A phenylalanine on a loop of the target, a DUF4352 domain-containing protein, nestles among side chains from two helices of an 80-residue minibinder. All structures and binding effects here are model predictions, and experiments might show otherwise.

Target: MGDVVKDGKFAFKVTKVEKGLSQVGEGFTVSKAQGQYVLIHLTVKNIGDEAQMFTDSAQKLIDIKGRQFDADSGAAALGLSGSNAFLNNINPGNSVKGILLFDVPKNLTLKAVELHDSVFSGGVTVSLDR

Starting binder: NSEEENDPTTPAGRRKRRQIRRLERRVIMRIYQLIWNIKILIEKIKKGSGKEALVYALMSIHDIKLIILLTTKIIEALLN

Co-folded model of the target and the binder:
């Protein structure tokens, strides 16, 4: 965490992890977690030579039991302003800062986030120590 | 309180209108993204790149689902 890692045309840096939130959004844009929300703050840089979209739905959160969780794109799009950074293509050399949102069980111990250039890429794993 | 939220002169009413405008902009951005993904999908089909075409088809379906979600929330907010 805090280190730059690469997969395909993107370089990633996980900068912050927030856990234990019961909801995101305000007023009519509120979404409530079934378990708890985990927010993964990251910087995404396009290290390729063509514009490319970063897709939040391709990213995975991993717990210590090896369970994988997909991003909650709906709740993020509705109520999490930090997720809007990913709505446009990222031009070569540019970086964006954004937030991934996951709805996961309470009492879960996080192990890692697996970050992908695309749904078919091999991905790169970032350890989420405590 | 829905009465305060529906009155545009109150703080709650102004906040609700700002949220609706933000969601409208998000819908517009998603529509542009959808159009771009469909354009690339068509190009991949024409070049015979079936695996890449599948990627962009799945991305387009995802865009459509989010557009529906956001539009539904905007309509609910306008009707409430």
């Amino acid at each position: 965490m805090g280190d730059v890692v690469k997969d395909g045309k993107f370089a990633f840096k996980v900068t912050k992890v927030e856990k234990g939130l019961s909801q995101v959004g305000e007023g009519f844009t509120v979404s409530k977690a079934q378990g708890q929300y985990v927010l993964i703050h990251l910087t995404v840089k396009n290290i390729g030579d063509e514009a490319q979209m970063f897709t939040d739905s391709a990213q995975k959160l991993i717990d210590i039991k090896g369970r994988q969780f997909d991003a909650d794109s709906g709740a993020a799009a509705l109520g999490l302003s930090g997720s809007n950074a990913f709505l446009n293509n990222i031009n070569p050399g540019n970086s964006v800062k954004g937030i991934l949102l996951f709805d996961v069980p309470k009492n879960l111990t996080l192990k890692a986030v697996e970050l992908h250039d695309s749904v078919f890429s091999g991905g790169v794993t970032v350890s989420l120590d405590r | 309180n829905s009465e305060e939220e529906n009155d545009p002169t109150t703080p709650a009413g102004r906040r609700k209108r700002r949220q609706i405008r933000r969601l409208e902009r998000r819908v517009i951005m998603r529509i542009y993204q959808l159009i771009w993904n469909i354009k690339i999908l068509i190009e991949k089909i024409k070049k015979g790149s079936g695996k890449e075409a599948l990627v962009y088809a799945l991305m387009s379906i995802h865009d459509i689902k989010l557009i529906i979600l956001l539009t539904t929330k905007i309509i609910e907010a306008l009707l409430n």

Each design alters the best binder so far and is compared with it. Only improvements carry forward.

## Design 1: Q19L

Binder Q19, in helix 2, touches target E26, F28 and T29 and hydrogen-bonds to the E26 backbone. Does Q19L at least match the start?

Result: Yes, it far surpasses it in predicted binding and is kept. Leucine loses the hydrogen bond but retains all three neighbours, and binder R22 gains a salt bridge to target E26. A nonpolar side chain probably suits the nearby aromatic ring.

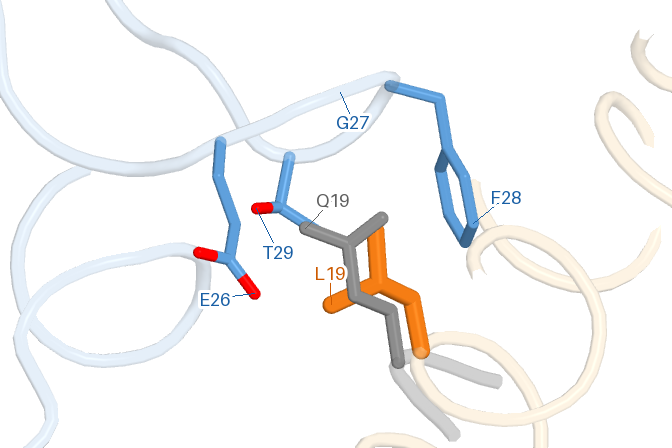
Q19L is shown with the old side chain gray, the new one orange and target E26, F28 and T29 blue. Each close-up shows one of several predicted models, with close polar atoms joined by dashes; the discussion ignores those that don't recur across predictions.

## Design 2: M59N

Binder M59, in helix 3, rests against target M53. Which way does M59N move binding?

Result: Upward: predicted binding improves, and M59N is kept. Asparagine only grazes target T55, while binder N37 now meets target M53. A smaller polar residue may fit here more comfortably.

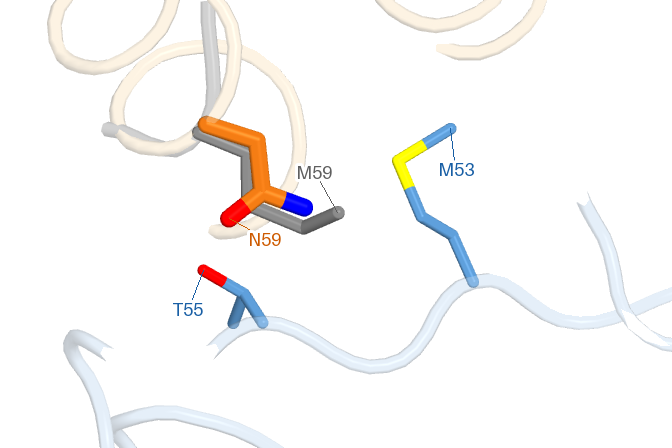
M59N is shown beside target M53 and T55.

## Design 3: L66F

Binder L66, in helix 3, contacts target S73 and A77. Is L66F bad news?

Result: Yes, predicted binding suffers greatly. Phenylalanine keeps both partners, but contacts shift elsewhere, with binder L23 losing target L78 and binder H62 losing target S57. The ring may be too bulky against this target helix.

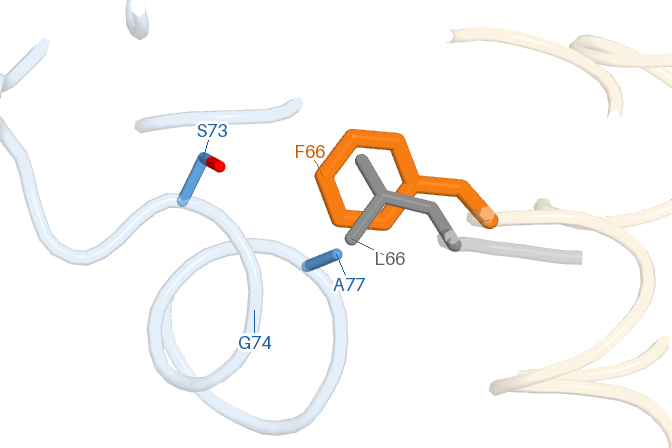
L66F is shown with target S73, G74 and A77.

## Design 4: V55I+D63N

In helix 3, binder V55 touches target S118 and F120, while binder D63 has no steady partner. Does V55I+D63N at least equal the best design so far?

Result: Yes, predicted binding roughly matches. Isoleucine keeps valine's contacts, and asparagine also finds no lasting partner.

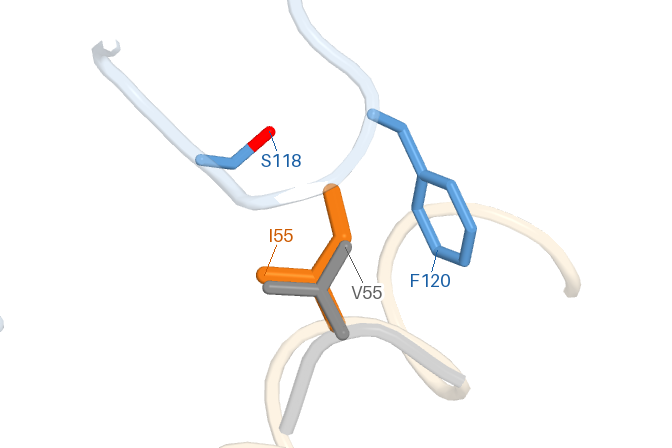
V55I is shown with target S118 and F120.

## Design 5: R26K

Binder R26, in helix 2, hydrogen-bonds to the backbone of target A77 and L78 and touches N84. In which direction does R26K shift binding?

Result: Neither, by prediction. Lysine keeps only the bond to target A77, suggesting that arginine's other contacts add little.

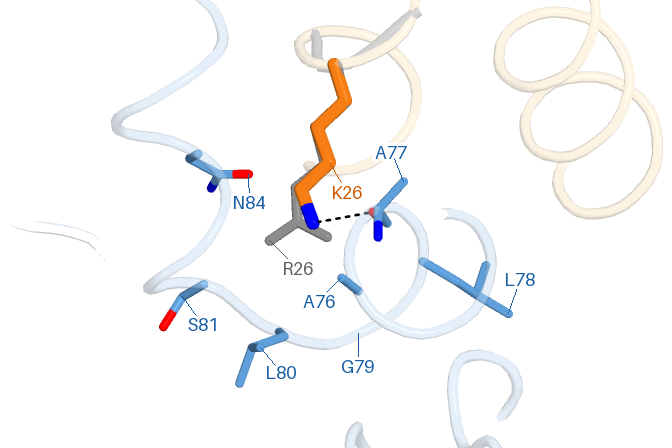
R26K is shown near target A77, L78 and N84.

## Design 6: D63N

Binder D63 makes no consistent target contact. Does D63N alone spell trouble?

Result: No, the prediction is neutral. Asparagine is likewise unengaged, so the negative charge seems unimportant.

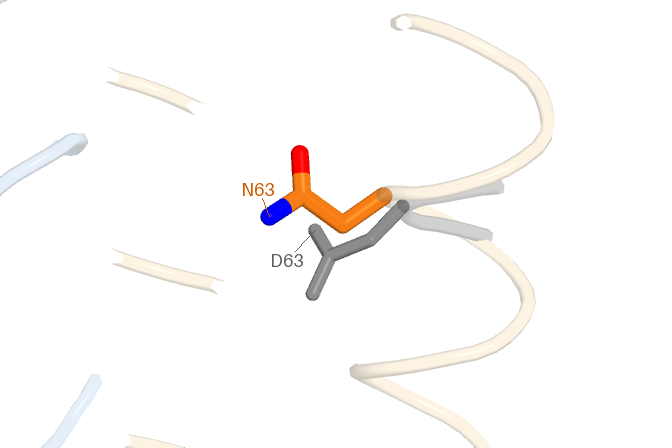
D63N is shown with no target residue close enough to draw.

## Design 7: V55I

Binder V55 lies against target S118 and F120. Does V55I alone meet the standard of the best design so far?

Result: Yes, computed binding is about equal. Both contacts persist, and the extra carbon apparently fits without helping.

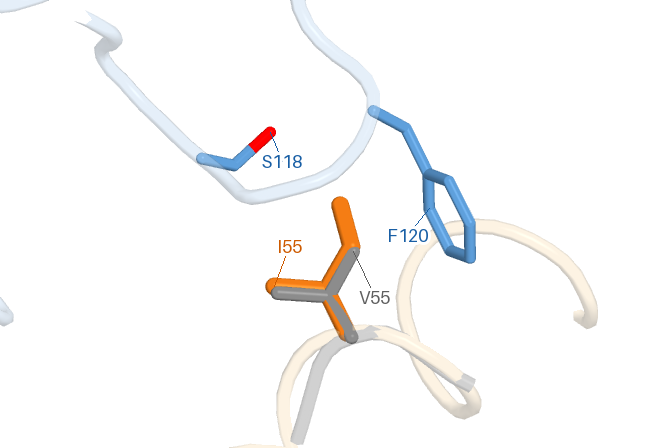
V55I appears beside target S118 and F120.

## Design 8: N59P

Binder N59 just brushes target T55. Which way does N59P take binding?

Result: Downward: predicted binding deteriorates. Proline also brushes T55, but binder N37 loses target M53 and binder V55 loses target S118. Lacking a backbone amide hydrogen, proline may distort helix 3.

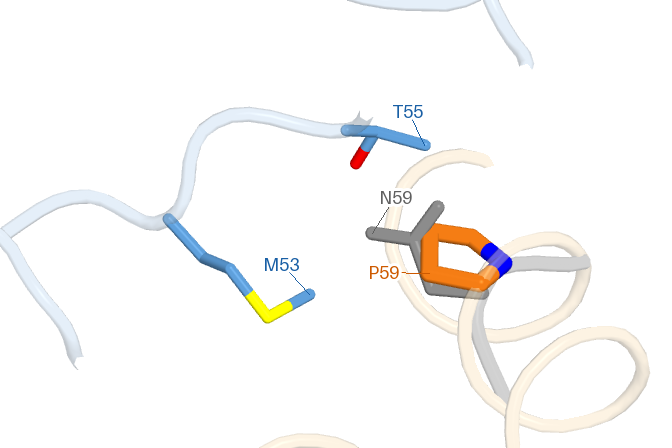
N59P is shown with target M53 and T55.

## Design 9: L54W+N59W

In helix 3, binder L54 touches target F120 and binder N59 skims target T55. Is L54W+N59W bad for binding?

Result: Yes, modelled binding suffers. W54 retains target F120 and W59 reaches target M53, T55 and S118, but binder N37 and L58 lose contacts. Crowding is plausible, though neither tryptophan can be blamed alone.

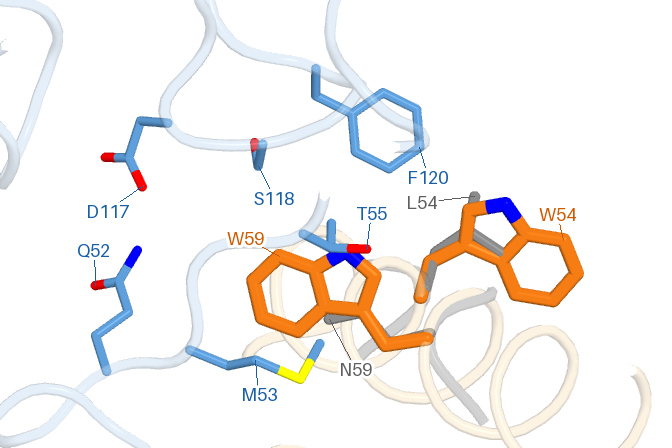
L54W+N59W is shown with target M53, T55, S118 and F120.

## Design 10: N37Y+I40K

In helix 2, binder N37 touches target M53, while binder I40 lacks a steady partner. Does N37Y+I40K hold its own against the best design so far?

Result: Yes, it surpasses it in predicted binding, and both substitutions are kept. Tyrosine lies against target M53, and lysine forms a salt bridge with target E50. Binder Q33 and H62 gain hydrogen bonds to the target's F86 backbone and S73, respectively. Aromatic packing, charge pairing or both may be responsible.

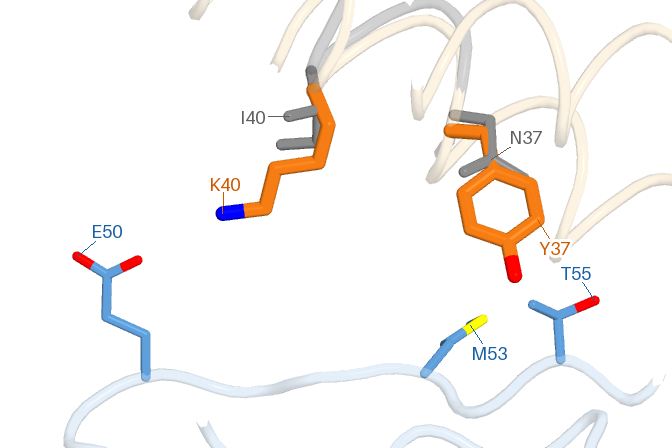
N37Y+I40K is shown with target E50, M53 and T55.

## Design 11: L54T

Binder L54 leans on target F120. Does L54T send binding up or down?

Result: Neither: predicted binding holds. Threonine still reaches the ring, so a smaller side chain seems sufficient.

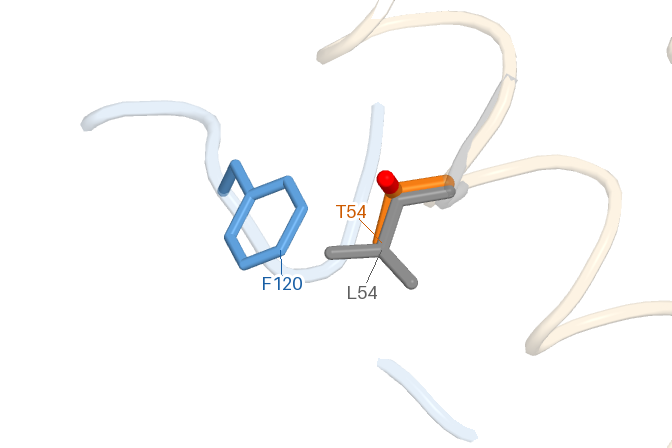
L54T is shown beside target F120.

## Design 12: I35K

Binder I35, in helix 2, has no lasting target contact. Is I35K bad news?

Result: No, the predicted effect is neutral. Lysine finds no partner either, probably leaving the interface undisturbed.

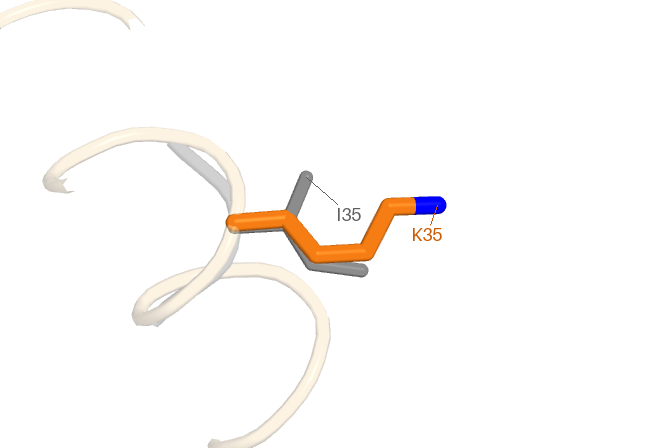
I35K is shown with no target residue near enough to draw.

## Design 13: R30F+K73M

Binder R30, in helix 2, touches target L87, and binder K73, in helix 3, touches target L78. Is R30F+K73M at least as good as the best design so far?

Result: Yes, predicted binding is about level. Both contacts survive, and phenylalanine adds target A77. The carbon chains of arginine and lysine may already cover these leucines adequately.

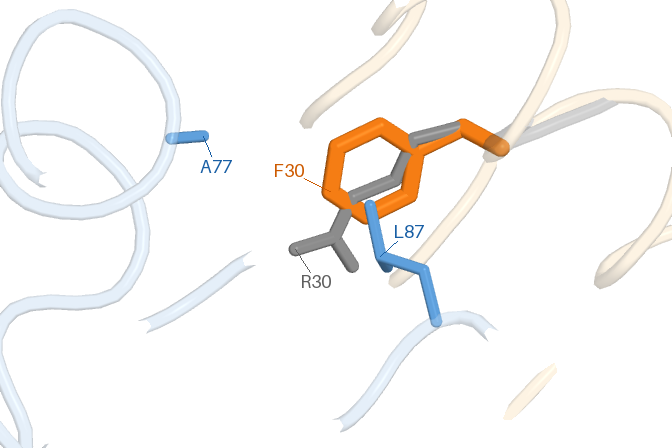
R30F is shown with target A77 and L87.

## Design 14: H62Y

Binder H62, in helix 3, hydrogen-bonds to target D56 and S73 and touches S57. In which direction does H62Y move binding?

Result: Downward: computed binding weakens. Tyrosine keeps target S57 and S73 but loses D56, and binder R26 and Q33 also lose hydrogen bonds. The more compact histidine probably bridges this polar patch better.

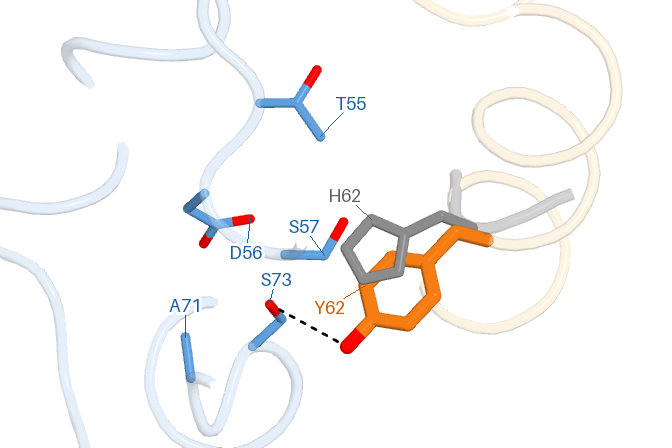
H62Y is shown with target D56, S57 and S73.

## Design 15: R26G

Binder R26 now hydrogen-bonds to target S81 as well as the A77 and L78 backbone, and touches N84. Does R26G hurt?

Result: No, predicted binding changes little. Glycine only grazes target N84 and L87. Binder R22 trades its salt bridge for a bond to the target L78 backbone, and binder M29 reaches target N84, perhaps compensating.

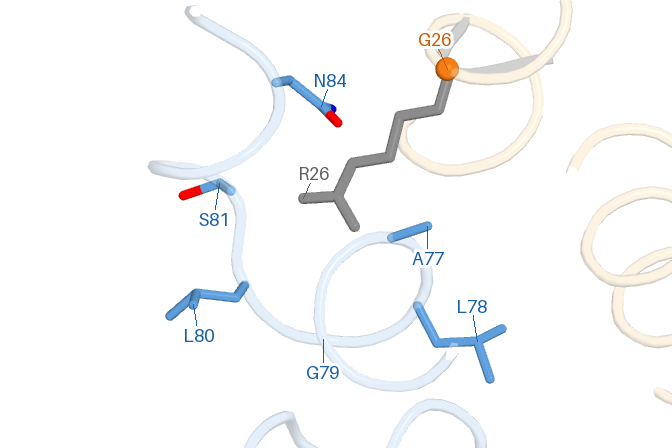
R26G is shown with target A77, L78, S81 and N84.

## Design 16: R22M

Binder R22, in helix 2, forms a salt bridge with target E26. Does R22M keep pace with the best design so far?

Result: Yes, modelled binding roughly matches. Methionine makes only glancing contact with target T29 and L78, so this salt bridge appears dispensable.

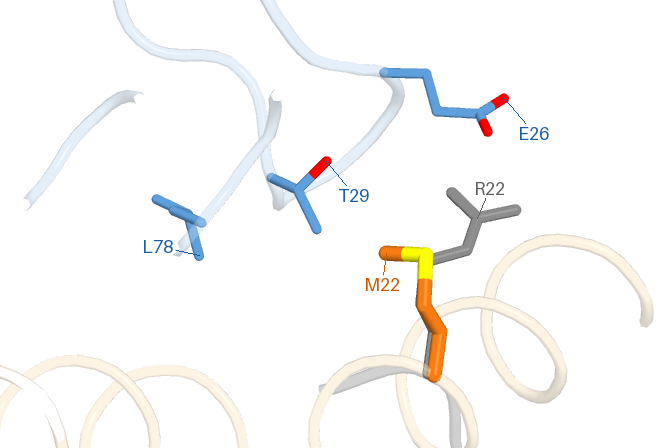
R22M is shown with target E26, T29 and L78.

## Design 17: L69F

Binder L69, in helix 3, sits against target G74 and L78. Which way does L69F shift binding?

Result: No clear shift is predicted. Phenylalanine keeps both partners, suggesting room for a ring but no benefit from one.

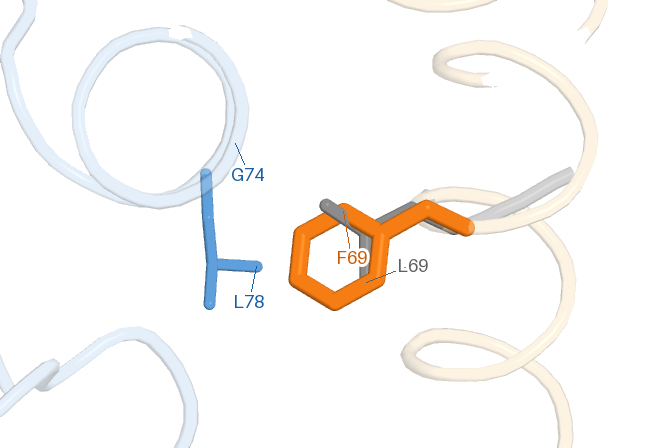
L69F is shown with target G74 and L78.

## Design 18: R26N

Binder R26 engages target A77, L78, S81 and N84. Is R26N bad news?

Result: No, the prediction is neutral. Asparagine hydrogen-bonds only to target N84, while binder R22 loses its salt bridge and binder L19 regains target T29. As with lysine and glycine, arginine's network seems replaceable.

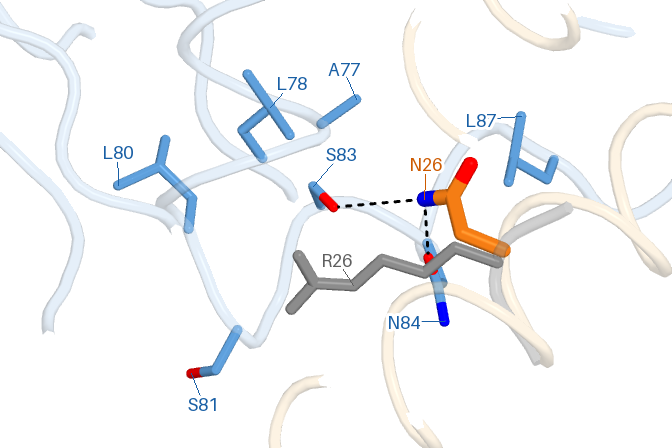
R26N is shown with target A77, L78, S81 and N84.

## What this target wants

The best design overall carries Q19L+N37Y+I40K+M59N and is predicted to bind far better than the start, with a confidently modelled interface.

Its sequence: NSEEENDPTTPAGRRKRRLIRRLERRVIMRIYQLIWYIKKLIEKIKKGSGKEALVYALNSIHDIKLIILLTTKIIEALLN

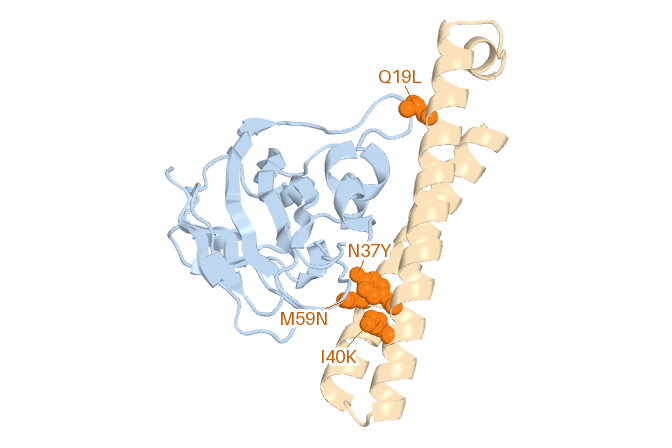
The whole complex is shown with the target pale blue, the binder pale orange and side chains that differ from the start as orange spheres.

On binder helix 2, the predictions favor nonpolar leucine at 19, beside target F28. They also favor tyrosine at 37 against target M53 together with lysine at 40 opposite target E50, a pair tested only jointly. On helix 3, they favor small, polar asparagine at 59, histidine at 62 between target D56 and S73, and leucine at 66.

Binder positions 22, 26, 30, 54, 55, 69 and 73 touch the target yet accept some substitutions with little predicted effect, as do the unengaged 35 and 63. The predictions argue against phenylalanine at 66 most strongly, and also against tyrosine at 62, proline or methionine at 59, and paired tryptophans at 54 and 59.